# Fitting a minibinder to a GNAT acetyltransferase

This site on a GNAT family N-acetyltransferase from Actinomycetes poses a mixed chemical problem. A glycine-rich loop exposes backbone groups that need hydrogen-bond partners, while hydrophobic and charged side chains lie close by. A binder has to cover the greasy surface without stranding the polar groups.

Target sequence: MPQQTTELRTASFADLNARTLHDLLKLRIDVFVVEQNCPYPELDGRDVEPGTRHVWLTDGGAPLAYLRILADPDGVARIGRVVVAPAARGGGHAGRLMTAALEVVGNRQCVLDAQSHLVAFYTRHGFTVSGPEYVEDGIPHTPMRREAIDG

Starting minibinder, 94 residues: MSLEEKLYEIVKNIKSLDEAVLNAAKEVFEHLRENRFSSDDKLRQRLKKVLYEFMGATMPKLGPELTEDEFIEEFSRRLFNNVEEWMLSLSPHQ

Folding the sequences together gives this model.
């Protein structure tokens, strides 16, 4: 009899309660700022935009993995903040999140700036390279997109 | 120590599959970081070669449920899933 399951959740900012929002932001800050030893203003104001969707996996406790989908101009969705909690790494959660995120994106064109060594990961999810590689904070990045779906 | 030597020591002293995978993933991640995440097209095969080299010492402890190939594929799968998911955390842009 299963006692613990991982569940996918999605919400807009308006539908998040304060505890859930706190826990999602804590995961991001614990990884991007603390684990990576990279101080910067991680809260960029876009988490609260009406078009932003938060997508995460949970087993009833702290979130295991997270990403956000921003609503960029011209109906373009942008995936960012893709993170897996250190203790949850290795379980394939990133792939499950991406599949779920693309269901939320729906028919919209979707973009992201992949770390260049992860291009194969995003290619498995239907993204193709859309621009030249560039380096940011010592890490090469490659812009990628998934084309809009008519209908 | 080379990445291969570090992986060999981790597998040689294996007491817990979960812990060994985590330790190996840490070493692979740091290797990639030290090389500025440049492409290493043969990395996966290099590390699988180390696992095959060490199989005789490990297989009797695993019992009859896994072949050498099955162990190596499972260890490698978990290792590279871990590294991949760790790498996703390096940049908030994707």
């Amino acid at each position: 009899m299963p006692q613990q399951t991982t569940e996918l959740r999605t919400a807009s900012f308006a539908d998040l309660n304060a505890r859930t929002l706190h826990d999602l932001l804590k995961l991001r800050i614990d990884v991007f700022v603390v684990e990576q030893n990279c101080p910067y203003p991680e809260l960029d104001g876009r988490d609260v935009e009406p078009g932003t969707r938060h997508v995460w996996l949970t087993d009833g406790g702290a979130p295991l993995a997270y990403l956000r989908i921003l609503a960029d101009p011209d109906g373009v969705a942008r995936i960012g903040r893709v993170v897996v909690a250190p203790a949850a790494r290795g379980g394939g959660h990133a792939g499950r999140l991406m599949t779920a995120a693309l269901e939320v994106v729906g028919n919209r064109q979707c973009v992201l700036d992949a770390q260049s060594h992860l291009v194969a990961f995003y290619t498995r999810h239907g993204f193709t390279v859309s621009g030249p590689e560039y380096v940011e904070d010592g890490i090469p990045h490659t812009p990628m997109r998934r084309e809009a779906i008519d209908g | 120590m080379s990445l291969e030597e570090k992986l060999y020591e981790i597998v040689k002293n294996i007491k817990s599959l979960d812990e060994a995978v985590l330790n190996a993933a840490k070493e692979v991640f740091e290797h990639l970081r030290e090389n500025r995440f440049s492409s290493d097209d043969k990395l996966r095969q290099r590390l699988k070669k180390v696992l095959y080299e060490f199989m005789g010492a490990t297989m009797p402890k695993l019992g009859p449920e896994l072949t050498e190939d099955e162990f190596i594929e499972e260890f490698s799968r978990r290792l590279f899933n871990n590294v991949e998911e760790w790498m996703l955390s390096l940049s908030p842009h994707q």

Every structure and effect here is computed by a prediction model, and none is measured. Each mutant is made from, and compared with, the best design so far.

## The tail and the scaffold behind it

The first mutant combines L90V and H93F. Leu90, on the binder's helix 4, only grazes the target, while His93 in its tail hydrogen-bonds to target Glu136. The pair is predicted to weaken binding. No reliable complex emerges, though phenylalanine's inability to make that hydrogen bond may contribute.

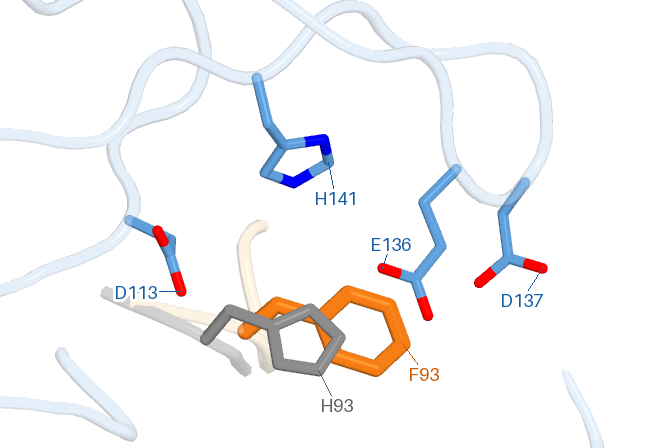
H93F beside target Glu136 and His141, with the old side chain gray, the new one orange and target residues blue. Only one of the repeated predictions is pictured each time, with dashes for its possible hydrogen bonds; some don't hold up in repeat predictions, and the text doesn't count them.

W86F shrinks a ring resting on target Arg89, and P92Y replaces a tail proline that sits against target Phe32, Tyr40 and Arg81. This mutant comes out far behind in the prediction, with no dependable placement. Proline may shape the tail for its backbone hydrogen bonds to Arg81, but either substitution could be responsible.

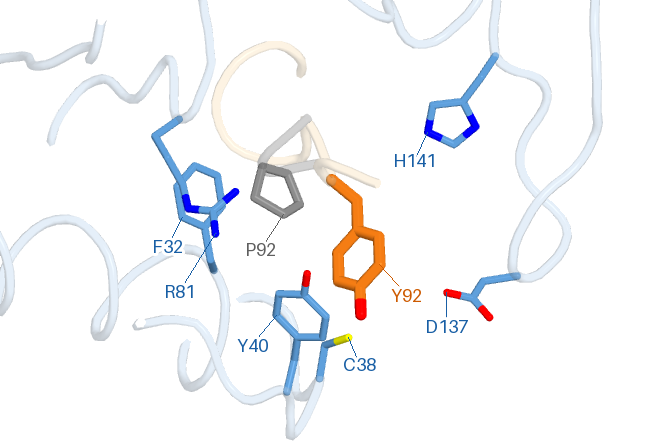
P92Y among target Phe32, Tyr40 and Arg81.

R36H, in a loop, and E65K, on helix 3, alter residues with no lasting target contact. Predicted binding is essentially unchanged. The replacements also stay clear of the target, and neither is kept.

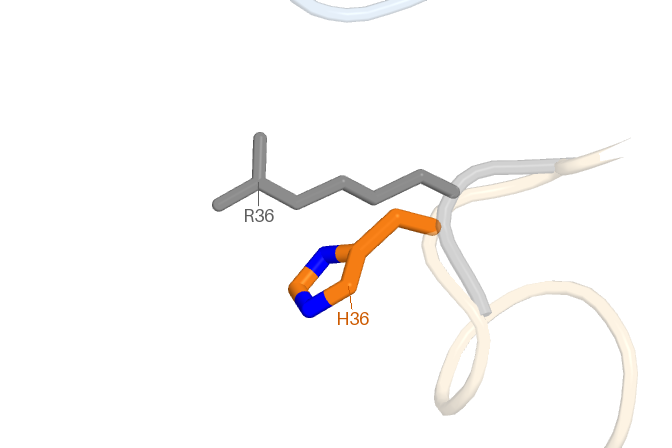
R36H, with no target residue near enough to draw.

## Helix 4 and the surface beneath it

The next mutant carries R33Q, E85H, P92F and H93N. Binder Arg33 brushes target Gln36, Pro92 and His93 hold the tail, and Glu85 hydrogen-bonds to the backbone of target Gly90, Gly92, His93 and Ala94. The set is predicted to diminish binding greatly, leaving the complex uncertain. Backbone NH groups at the start of a helix suit a carboxylate, so losing Glu85 is one plausible cause alongside the tail changes.

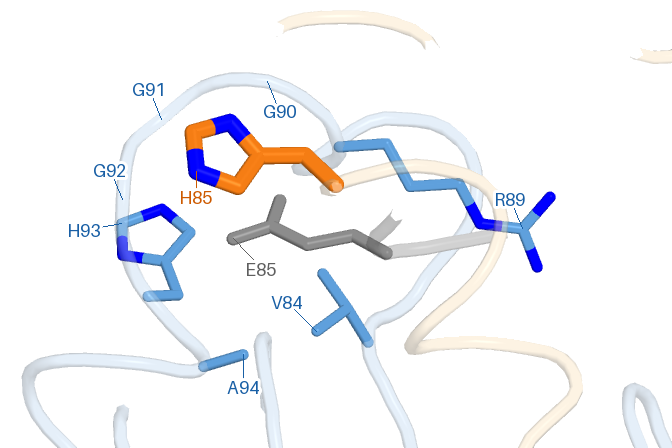
E85H beside the target stretch from Arg89 to Ala94.

V83Y and S89N enlarge helix 4 residues: Val83 has no regular partner, and Ser89 lightly touches target Val31, Phe32, Gln36 and Arg89. In the prediction, the mutant falls far behind. Crowding is possible, but there is no trustworthy structure to show it.

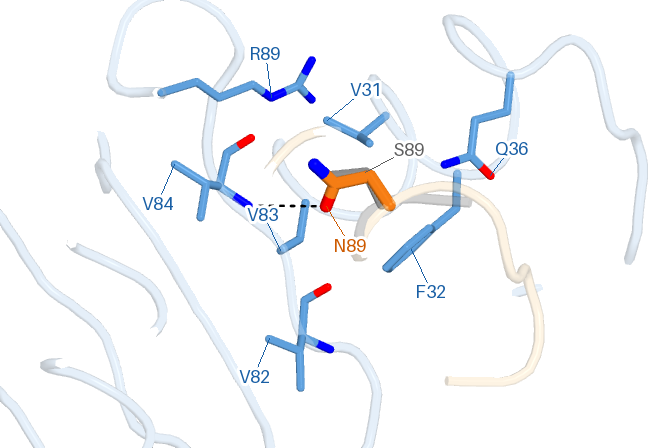
S89N near target Val31, Phe32 and Gln36.

Binder Leu88 nestles against target Val82 and Leu118. L88F makes it aromatic, while L90K puts a charge at the lightly engaged position near target Ile139. Predicted binding weakens sharply, and the binder finds no convincing orientation. A rigid ring may fit poorly, or lysine may be costly to shield from water.

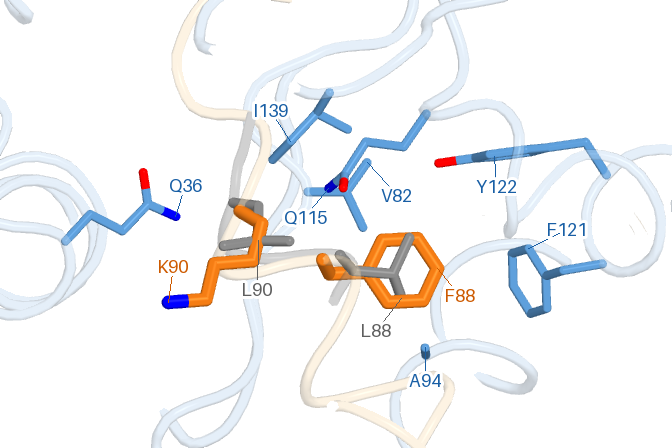
L88F and L90K with target Val82, Phe121 and Ile139.

L88I and S89T add branching near the backbone at that same leucine and its loosely contacting neighbor. The mutant comes out far behind in the prediction, again without a reliable complex. Such branched residues are less comfortable in helices, which could disturb this segment.

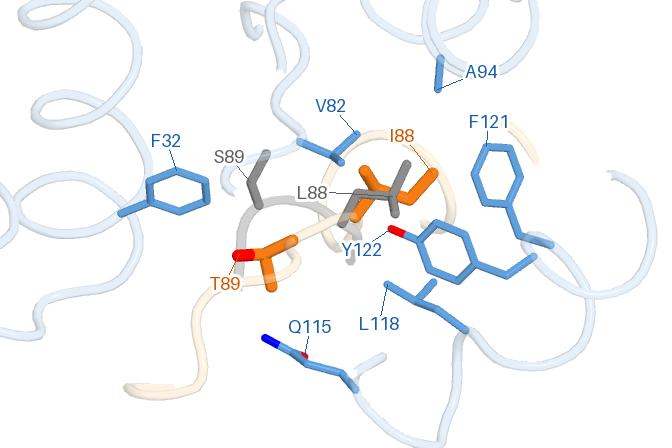
L88I and S89T with target Phe32, Val82 and Leu118.

L88M offers target Val82 and Leu118 an unbranched chain, and L32F changes a helix 2 residue with no stable contact. Together they are predicted to strengthen binding, and both are carried forward. Met88 keeps leucine's partners, reaches target Ala94 and Phe121, and makes a backbone hydrogen bond to target Gln115. The binder's new Phe32 leans on target His117, although its Asn82 lets go of target Arg89. Flexible methionine may follow the pocket better than phenylalanine or isoleucine, but none was tried alone.

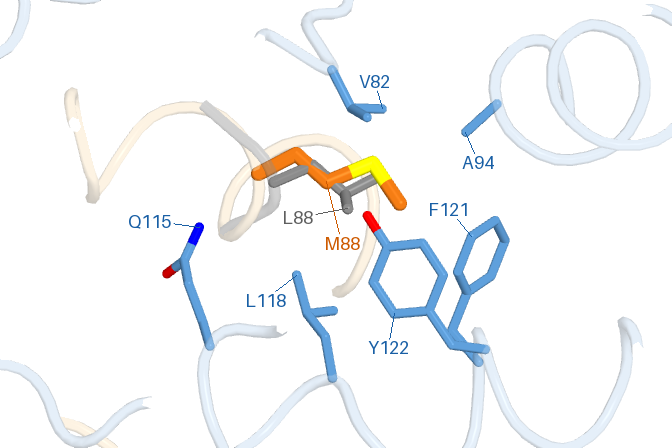
L88M among target Val82, Ala94, Leu118 and Phe121.

## The charged rim

Next come R44L, G56S, P92R and H93K. Binder Arg44 lies near the like-charged target Arg124, Gly56 has no steady partner, and the tail positions meet target Phe32, Tyr40, Arg81, Glu136 and His141. The combination comes out behind in the prediction. Lys93 forms a salt bridge with target Glu136, but Arg92 brings positive charge close to target Arg81, and Met88 loses some contacts. Repulsion may outweigh the new ion pair.

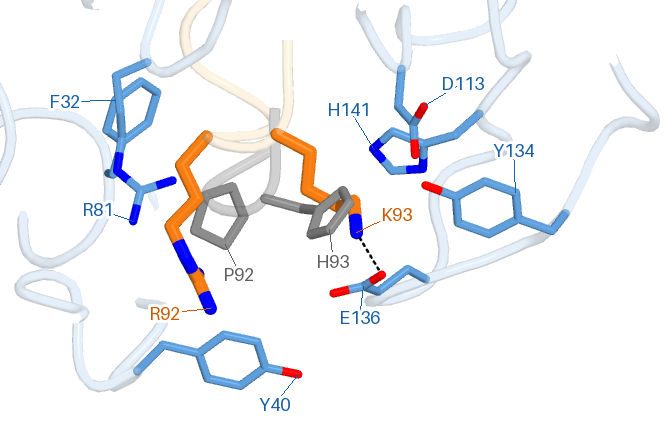
P92R and H93K with target Tyr40, Arg81 and Glu136.

W86F returns at the contact with target Arg89, joined by Q45D away from the interface. This pair is predicted to diminish binding. Phe86 still touches Arg89 and Asp45 gains no partner, so the contacts do not explain the result.

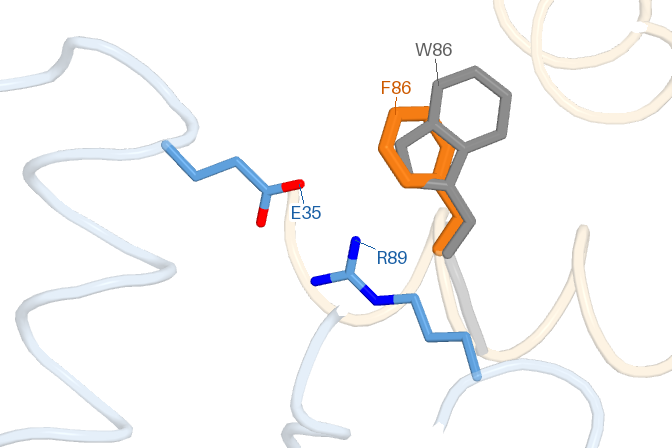
W86F near target Glu35 and Arg89.

N82F replaces a helix 4 asparagine lying against target Gly90, while R36H changes a residue that now skims target Pro140. The mutant comes out ahead in the prediction and becomes the best design so far. Phe82 covers both target Arg89 and Gly90, and binder Ser91 gains a backbone hydrogen bond to target Gln115. With His36 still hardly engaged, a ring lying along the loop is a plausible, though unisolated, cause.

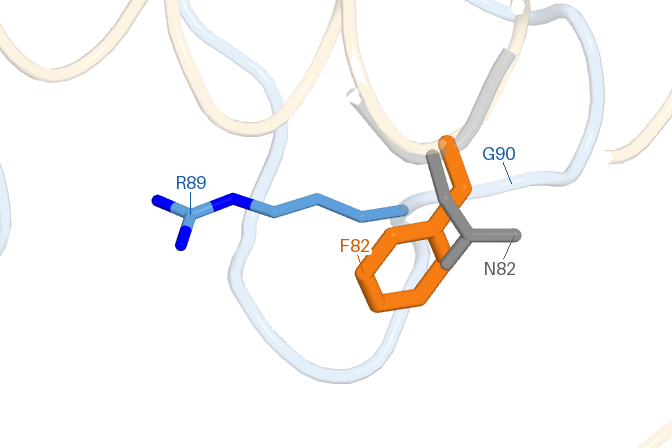
N82F beside target Arg89 and Gly90.

F37M, F82V, L90Y and P92I all alter contacting residues. Binder Phe37 meets target His117, Ile139 and Pro140; Phe82 covers target Arg89 and Gly90; Leu90 touches target Ile139; and Pro92 seats the tail. A large loss of binding is predicted. With no credible complex, the blame cannot be divided.

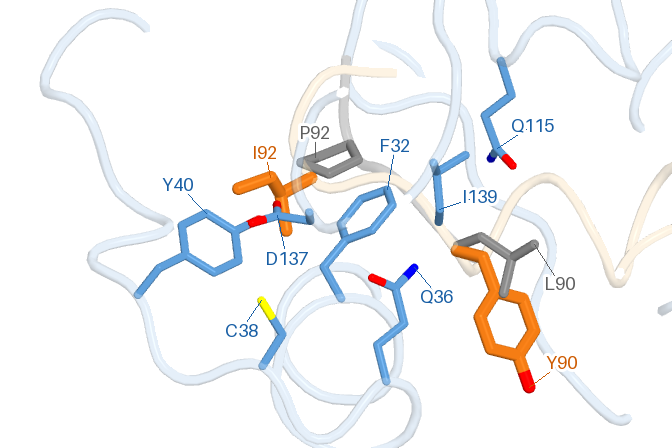
P92I and L90Y with target Phe32, Tyr40 and Ile139.

## The flanking helices, near target His117 and Arg124

L22E, K26N, R44F and E65K change helices 2 and 3. Of the old residues, only Arg44 has a consistent target neighbor, the positively charged Arg124. This mutant is predicted to boost binding greatly, and all its substitutions are kept. None of the new side chains steadily touches the target. Instead, binder His31 gains packing and a hydrogen bond with target His117, and Asn35 meets target Ser116, while Phe37, Phe82 and Glu85 shed some contact. Relief of repulsion may let the binder settle differently, although removing Arg44 did not rescue the earlier mutant containing R44L.

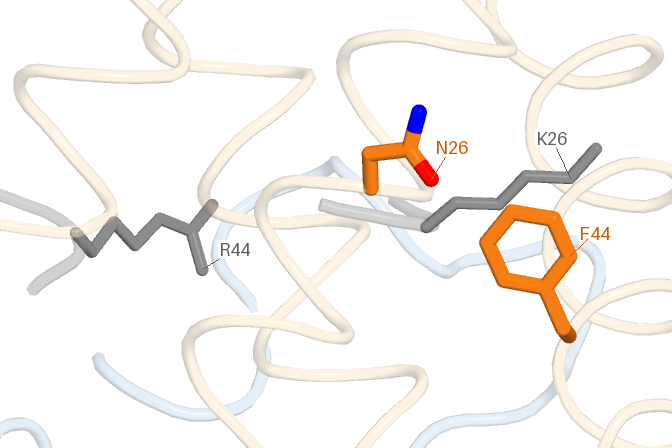
R44F and K26N, with the old binder laid onto the new pose and no target residue close enough to draw.

F82L trims the ring on target Arg89, and E84W replaces a glutamate that touches target Leu118 and Phe121 and pairs with Arg124. The prediction puts this mutant far behind. Both replacements still pack, but the salt bridge disappears, as do the contacts of binder His31 and Asn35. Hydrophobic bulk seems a poor exchange for those interactions.

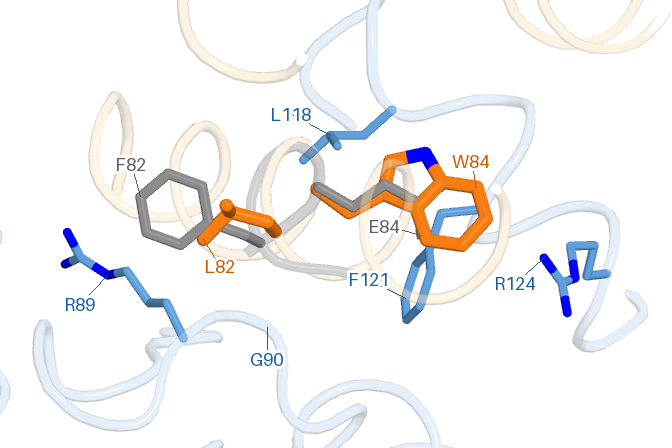
E84W and F82L with target Arg89, Phe121 and Arg124.

H31Y and S89N change binder residues that now hydrogen-bond to target His117 and Gln36, respectively. They are predicted to weaken binding severely. Tyr31 preserves histidine's contacts, while Asn89 reaches target Val31 and Val83 but loses the side-chain hydrogen bond to Gln36. Binder Asn35, His36 and Phe37 also lose contacts. Both mutants containing S89N fare badly, suggesting limited room there, though neither isolates it.

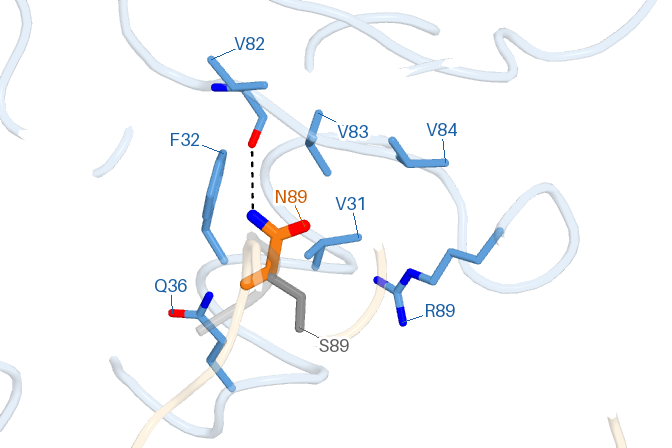
S89N among target Val31, Gln36 and Val83.

## The whole interface

The best design overall carries L22E, K26N, L32F, R36H, R44F, E65K, N82F and L88M, and comes out far ahead of the start in the prediction, with a confidently modelled interface.

Final sequence: MSLEEKLYEIVKNIKSLDEAVENAANEVFEHFRENHFSSDDKLFQRLKKVLYEFMGATMPKLGPKLTEDEFIEEFSRRLFNFVEEWMMSLSPHQ

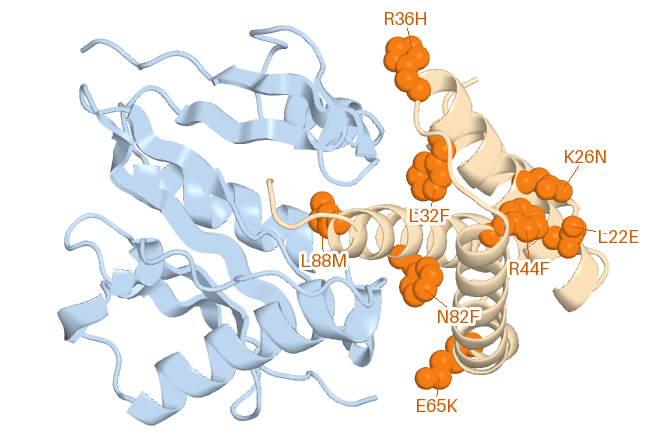
The final complex, with the target pale blue, the binder pale orange and side chains that differ from the start as orange spheres.

The predictions favor an interface carried by binder helix 4, although every preference is inferred from grouped substitutions. Glu85 supplies a carboxylate for the target's glycine-rich loop, Glu84 pairs with target Arg124, and flexible Met88 fills the hydrophobic pocket. Around them, the favored binder has an aromatic Phe82, a large Trp86 and a small, polar Ser89. Its His31, Phe32 and Phe37 gather rings around target His117, while its Pro92 and His93 seat the tail.

The same predictions argue against rigid or beta-branched residues at binder position 88, extra bulk at 89, and replacing either glutamate or the tail proline. Positive charge facing target Arg81 or Arg124 is also probably best avoided.